Designing a minibinder for a bacterial STAS domain-containing protein

The target is a bacterial STAS domain-containing protein: MSDFNVEIIQTGKVTVVRTQGYLDDIGGKVFREKCLEIIGKGQFYFVFNLEKTPVINSTGLSTLLDIMVQIIDYNEGEVAITGLSKLTQTALQMTGVMTLCEAYPTEDEAVAAIAEAAG

The starting binder is: RRRRRSRRRRRRRRRRRRRNRLLWFRRQYRNFKDNADEVFNKVMKEDDDEEEKEELKELYEDLKENGSDPLEKIFRRYIRHYREKRKKRRRRRD

Computed backbone of the complex, before any changes:
Amino acid sequence: MSDFNVEIIQTGKVTVVRTQGYLDDIGGKVFREKCLEIIGKGQFYFVFNLEKTPVINSTGLSTLLDIMVQIIDYNEGEVAITGLSKLTQTALQMTGVMTLCEAYPTEDEAVAAIAEAAG
Amino acid sequence: RRRRRSRRRRRRRRRRRRRNRLLWFRRQYRNFKDNADEVFNKVMKEDDDEEEKEELKELYEDLKENGSDPLEKIFRRYIRHYREKRKKRRRRRD
């Protein structure tokens, strides 16, 4: 019913996380669990594709920010975001989270940028 | 030997990022409610999608709550975290 899901696609050093559903209290827990699992496997170069995530609330933003800090600061990785709708882009703008990472119009562009950062 | 140099450079960049991250979190904590006001008012004036407006209104109300919002809490938590890291570095220099 309220199914939040992730699809994980590994392309070289880049891990694409495609979310589906609302990034809220419930979705945020799933998102965190999956990202920490990937981090635990030694993958530190992420693309978050939110194309199928129409809504993000304050809890979801908090979770996203926390994961981004763990990737970037604690594991020396990088994060790119793609698939922002008008609503989700607005949510990230309202909170300043957009200044922490780069957003790209397409997944292919985000992957290319992160692949370059990974070397 | 090359691996040791690369690891040390990575550690220095990480520490510099954490120092800059404290400033980033302080800036976000100081400004996010005003940023939310500005963006919210623009969307309410310009957007005609009622479902989007309602979803954004819910987020906006959460962000305007003092002290209880998850995002405000994580800003405060990270400010405290990076401030304590800075204090430990300063004590070691003394």
């Amino acid at each position: 019913m309220s199914d939040f899901n992730v699809e994980i696609i590994q392309t070289g050093k880049v891990t694409v996380v495609r979310t589906q559903g609302y990034l809220d209290d419930i979705g945020g827990k799933v998102f965190r669990e999956k990202c920490l699992e990937i981090i635990g496997k030694g993958q530190f170069y992420f693309v978050f594709n939110l194309e199928k995530t129409p809504v993000i609330n304050s809890t979801g933003l908090s979770t996203l920010l926390d994961i981004m800090v763990q990737i970037i600061d604690y594991n020396e990785g990088e994060v790119a975001i793609t698939g922002l709708s008008k609503l989700t882009q607005t949510a990230l703008q309202m909170t300043g989270v957009m200044t922490l990472c780069e957003a790209y119009p397409t997944e292919d562009e985000a992957v290319a940028a992160i692949a370059e950062a990974a070397g | 030997r090359r691996r040791r140099r690369s690891r040390r450079r990575r550690r220095r960049r990480r520490r510099r990022r954490r120092r800059n991250r404290l400033l980033w979190f302080r800036r976000q904590y100081r400004n996010f409610k005003d940023n939310a006001d500005e963006v919210f008012n623009k969307v309410m004036k310009e957007d005609d999608d009622e479902e989007e407006k309602e979803e954004l209104k819910e987020l906006y109300e959460d962000l305007k709550e003092n002290g209880s919002d998850p995002l405000e809490k994580i800003f405060r938590r990270y400010i405290r975290h990076y401030r304590e890291k800075r204090k430990k570095r300063r004590r070691r220099r003394d």

Binding was never measured, so every structure and outcome here is a computed prediction.

What happens if Asp62Pro is made in the second helix of the starting binder, our first incumbent?

Prediction: The design ranks far lower. Asp62 only grazes target Ser58, and proline makes no lasting contact. Next door, binder Leu63 loses target Met94 and Thr95. Proline cannot donate the backbone hydrogen bond a helix needs, so it probably distorts this stretch.

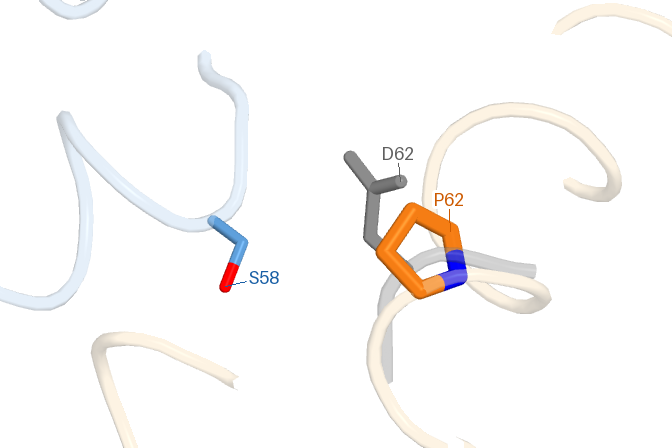
Asp62Pro near target Ser58, with the old side chain in gray, the new one in orange and target residues in blue. These views use one predicted model apiece and draw its polar contacts as dashes; the text counts only contacts that most of the models share.

How does the design fare with Phe25Met, in the binder's first helix?

Prediction: It falls far below the incumbent. Phe25 rests against target Leu65 and Val69, whereas methionine reaches only Val69. Binder Pro70 also loses its backbone hydrogen bond to target Ser62. A flexible chain may cover this hydrophobic patch less well than a broad ring.

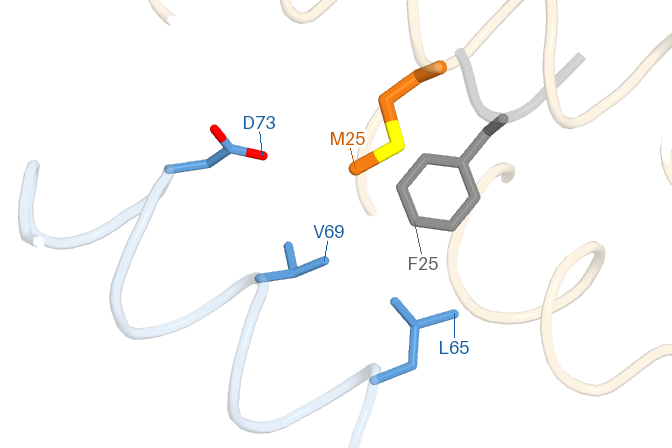
Phe25Met with target Leu65, Val69 and Asp73.

What about Ile74Leu and His81Asp together, both in the second helix?

Prediction: The pair ranks lower. Leu74 keeps target Asp66 but trades Ser62 for Leu65, which binder Phe75 loses. Asp81 lies against target Tyr74 and hydrogen bonds to it, as histidine did. The altered packing or the new negative charge could be responsible, but the two cannot be separated.

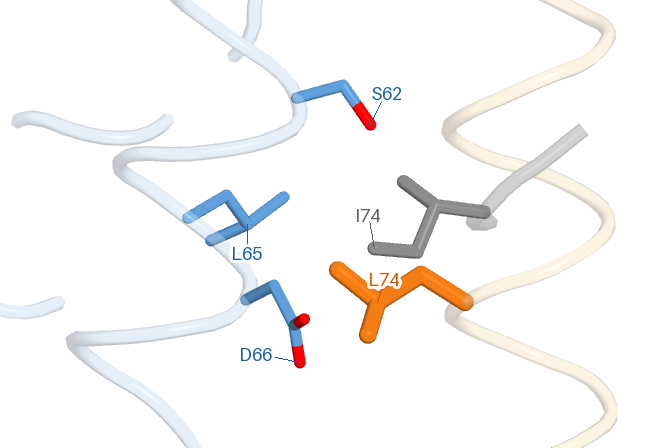
Ile74Leu with target Ser62, Leu65 and Asp66.

Where does Phe25Leu, in the first helix, place the design?

Prediction: It ranks much lower. Leucine holds neither target Leu65 nor Val69, and neighboring binder Trp24 loses Leu65 too. Taken with the methionine result, this suggests that hydrophobicity alone is insufficient here and that the ring's size or shape matters.

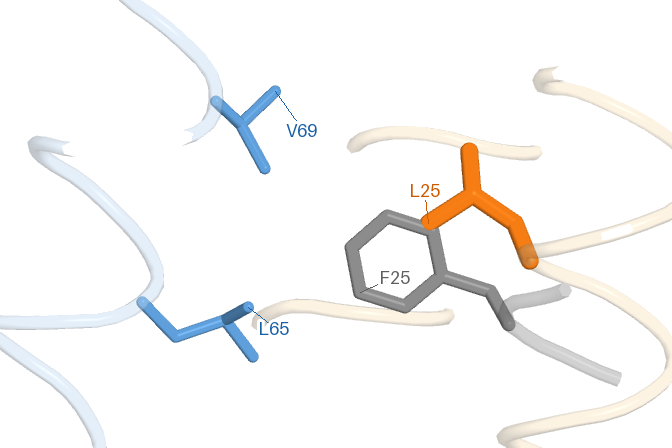
Phe25Leu with target Leu65 and Val69.

Suppose the second helix takes Leu63Ala and Pro70Tyr. What follows?

Prediction: The design drops far down the ranking. Leu63 lay against target Met94 and Thr95, while alanine just brushes Met94. Tyr70 spreads over target Ser58, Thr59 and Ser62, replacing a backbone hydrogen bond to Ser62 with a bond to Thr59. Shrinking Leu63 plausibly leaves a hydrophobic gap, though the bulky tyrosine may share the blame.

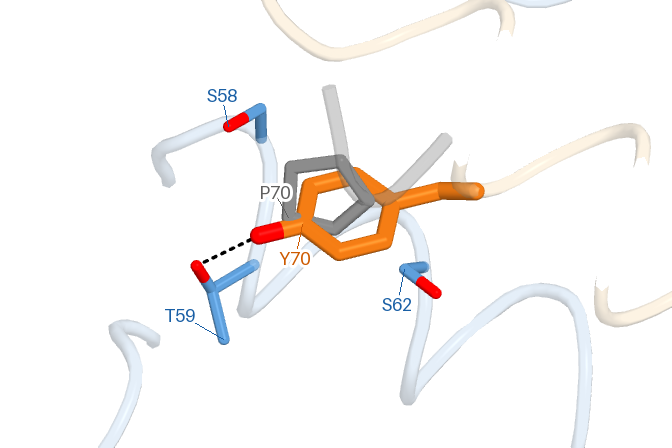
Pro70Tyr with target Ser58, Thr59 and Ser62.

What do Arg10Lys and Arg21Glu do in the first helix?

Prediction: The ranking is far lower, and the binder can no longer be placed reliably on the target. Arg10 had no regular partner, but Arg21 formed a salt bridge with target Asp73. Glutamate would turn that attraction into repulsion, making it the likelier cause, although neither mutation is tested alone.

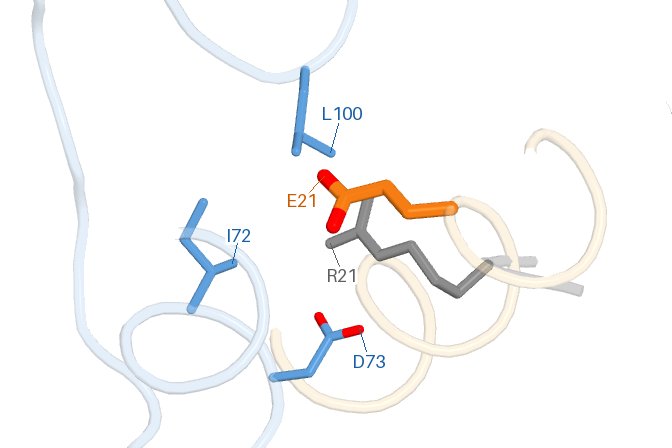
Arg21Glu, laid onto the earlier design's pose, with target Ile72, Asp73 and Leu100.

How does Val39Ala, also in the first helix, compare?

Prediction: It ranks below the incumbent. Both side chains touch target Met94, but alanine offers less surface to that long hydrophobic residue. Binder Val43 picks up target Thr90 while binder Leu63 loses target Thr95, which may reflect a looser fit around Met94.

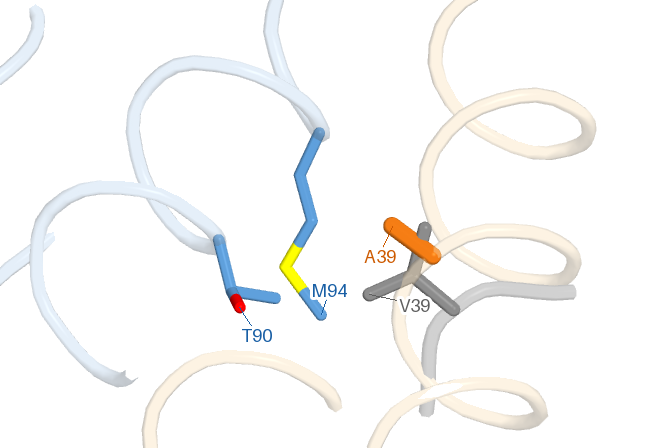
Val39Ala with target Thr90 and Met94.

What if Ile74Leu is paired with Tyr82Ala, further along the second helix?

Prediction: This combination ranks far lower. Leu74 again moves from target Ser62 to Leu65 while keeping Asp66. Alanine cannot replace the hydrogen bond from Tyr82 to target Asp73. That loss is a reasonable suspect, but Ile74Leu is never tried alone, so its share is unknown.

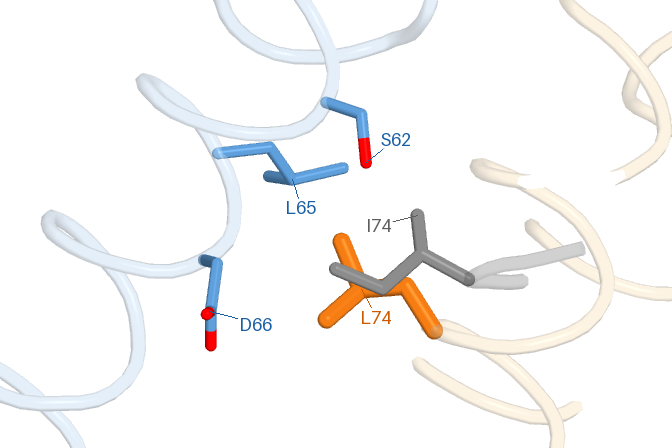
Ile74Leu with target Ser62, Leu65 and Asp66.

Where does Arg18Leu, in the first helix, leave the design?

Prediction: It lands far lower. Arg18 had no persistent contact, and leucine only skims target Asp73. Further away, binder Pro70 loses target Thr59 and its bond to Ser62. Removing positive charge near an acidic patch may matter, but the local contacts do not explain so large a drop.

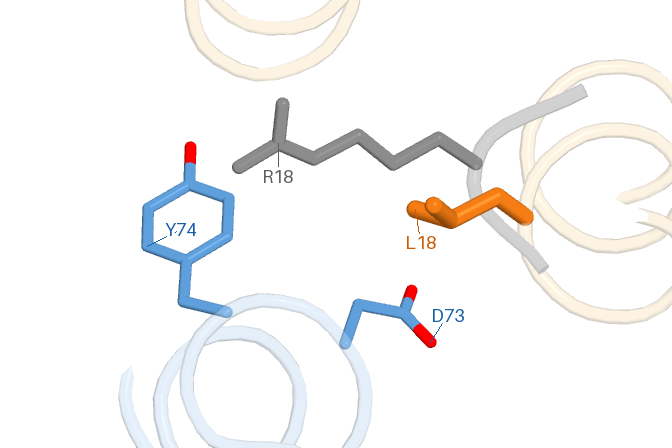
Arg18Leu with target Asp73 and Tyr74.

What is the effect of Phe32Leu, in the same helix?

Prediction: The design ranks lower. Phe32 lightly touched target Met94 and Thr95, whereas leucine settles against Thr95 alone. Binder Arg18 gains a salt bridge to target Glu76, and binder Phe25 loses target Leu65. The contacts give no clear cause, though the larger ring may help support the binder's own fold.

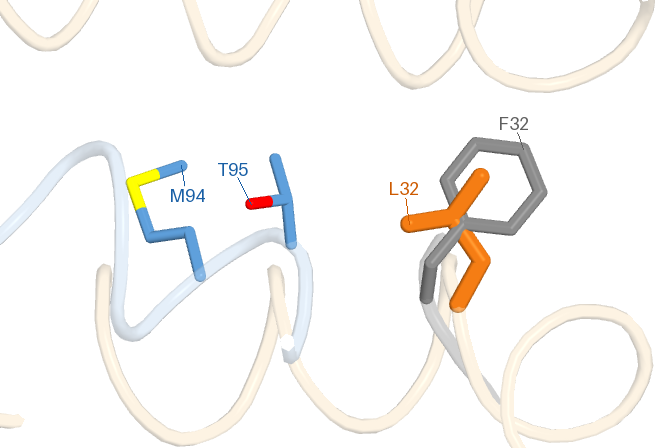
Phe32Leu with target Met94 and Thr95.

How does His81Asn fare in the second helix?

Prediction: It ranks far below the incumbent. Asparagine preserves both the packing and the hydrogen bond with target Tyr74, yet binder Arg21 loses its salt bridge to target Asp73. Since aspartate also kept these local contacts in a lower-ranked design, the histidine ring may position the binder in a way that smaller polar groups do not.

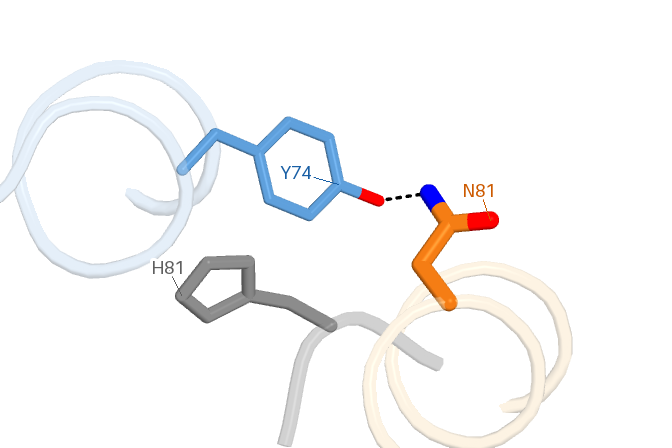
His81Asn with target Tyr74, the old binder laid onto the new pose.

What comes of Gly67Met and Arg77Lys, both in the second helix?

Prediction: The design ranks higher and becomes the incumbent, so both mutations carry forward. Neither original residue had a stable contact. Met67 now reaches target Ser58, Ser62 and Thr95, while Lys77 forms a salt bridge with target Asp66 and a backbone hydrogen bond with target Tyr74. The binder shifts, and its Trp24 and Phe25 leave target Leu65. Methionine probably fills space that glycine left empty, and it favors a helix more, but lysine's charge pairing could contribute as well.

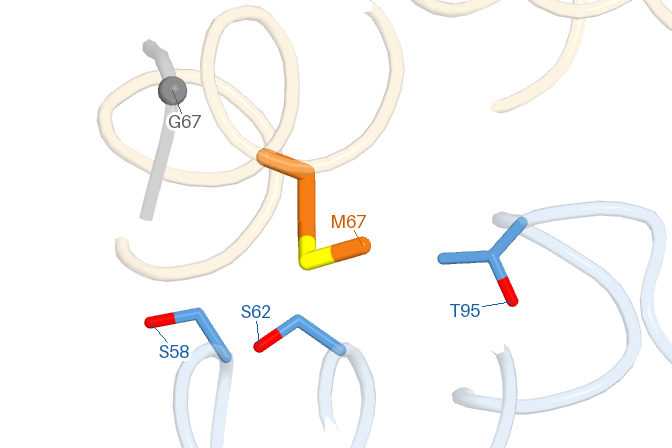
Gly67Met with target Ser58, Ser62 and Thr95, the old binder laid onto the new pose.

What does Leu59Glu, in the second helix, do to this incumbent?

Prediction: The ranking falls steeply. Leu59 sat against target Leu87 and Ala91, and glutamate keeps only Leu87. Binder Met67 also loses target Ser58 and Ser62. A charged group is costly to shield from water, and this nonpolar patch seems to offer no compensating partner.

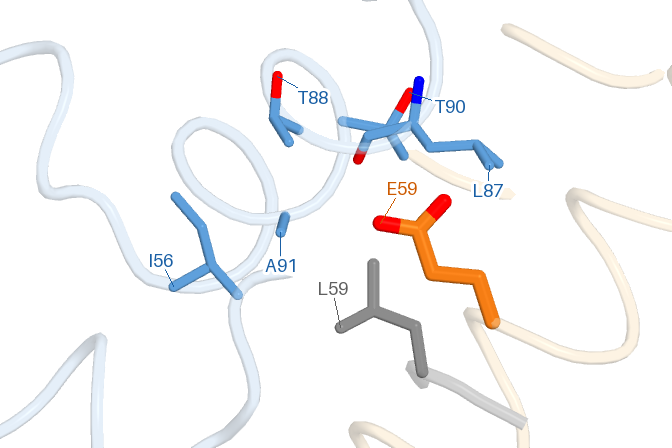
Leu59Glu with target Ile56, Leu87, Thr88, Thr90 and Ala91.

And how does Arg14Met, in the first helix, rank?

Prediction: It is about level, and the incumbent stays. Arg14 has no consistent partner at this stage, while methionine leans on target Glu76. A nonpolar chain beside an acidic loop residue probably gains little, despite the added contact.

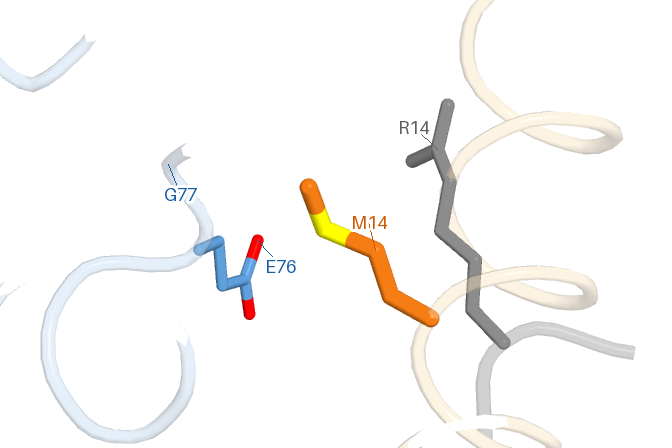
Arg14Met with target Glu76 and Gly77.

What happens with Leu63Ile, in the second helix?

Prediction: The ranking is essentially unchanged, so Leu63 is retained. Isoleucine keeps target Leu61, Ala91 and Met94, exchanging Ser58 for Thr95. The site appears to accept either shape when the side chain's size and hydrophobic character are preserved.

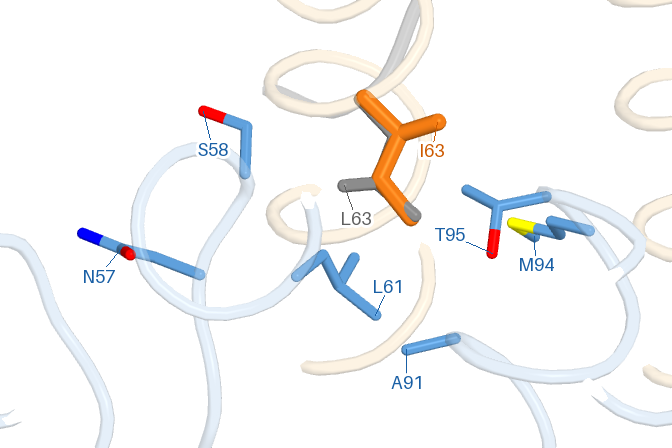
Leu63Ile with target Asn57, Ser58, Leu61, Ala91, Met94 and Thr95.

How do Glu55Trp and Leu59Gln fare together in the second helix?

Prediction: They rank far lower. Trp55 keeps target Leu87 and adds target Val55, but Gln59 loses target Ala91, as glutamate did. Binder Asn35 also loses its hydrogen bonds to the backbone of target Gln93 and Met94. Both results at position 59 fit a need for a nonpolar side chain, although tryptophan's own effect is unresolved.

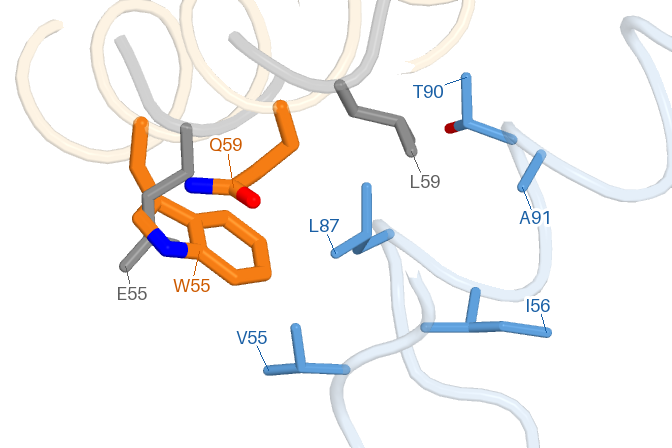
Leu59Gln and Glu55Trp with target Val55, Ile56, Leu87, Thr90 and Ala91.

What does Pro70Glu do in the second helix?

Prediction: It ranks higher, and the mutation is kept. Proline lay against target Ser62, and glutamate adds a hydrogen bond to that contact. Elsewhere, binder Arg14 forms a salt bridge with target Glu76, binder Trp24 regains target Leu65, and binder Phe25 loses target Val69. Glutamate can accept a bond from serine's hydroxyl and may also ease the helix. Tyrosine also replaced this proline, but alongside Leu63Ala and in an earlier incumbent, so the two are not directly comparable.

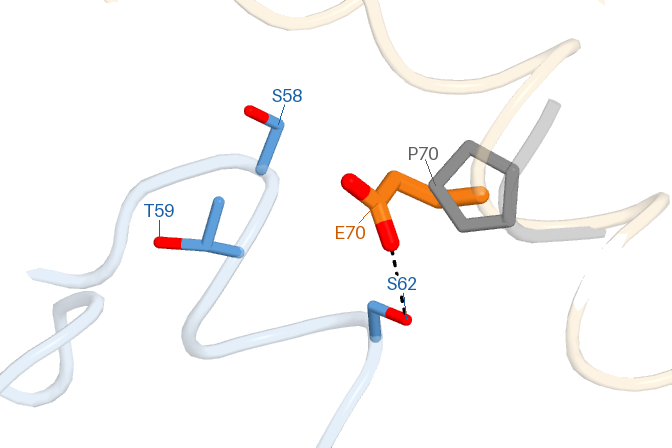
Pro70Glu with target Ser58, Thr59 and Ser62.

This last design is the best overall. Carrying Gly67Met, Pro70Glu and Arg77Lys, it ranks far higher than the start, and its interface is predicted with confidence: RRRRRSRRRRRRRRRRRRRNRLLWFRRQYRNFKDNADEVFNKVMKEDDDEEEKEELKELYEDLKENMSDELEKIFRKYIRHYREKRKKRRRRRD

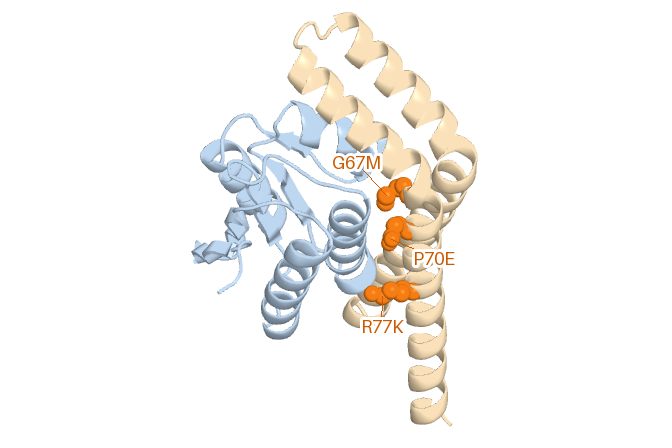
The final complex, with the target in pale blue, the binder in pale orange and side chains that differ from the start as orange spheres.

For this target, the predictions favor substantial nonpolar side chains over its Leu87, Ala91, Met94 and Thr95. The binder supplies Phe32, Val39, Phe40, Leu56, Leu59 and either leucine or isoleucine at 63. Binder Met67 extends this cover to target Leu61 and Ser62, and binder Trp24 lies over target Leu65 and Leu100. Phenylalanine was preferred at binder position 25 in the starting pose, although it has no firm contact in the final one.

Around that core, the predictions favor matched polar partners. Binder Arg14, Arg21 and Lys77 pair with target Glu76, Asp73 and Asp66, respectively, though methionine ranked about level at 14. Binder Asp62 and Glu70 hydrogen bond to target Ser58 and Ser62, while the rings of binder His81 and Tyr82 meet target Tyr74.

The changes to avoid in the binder, on these predictions, are proline at 62, polar residues at 59, smaller side chains at 25, 32, 39 or 81, leucine at 18 and, probably, negative charge facing target Asp73.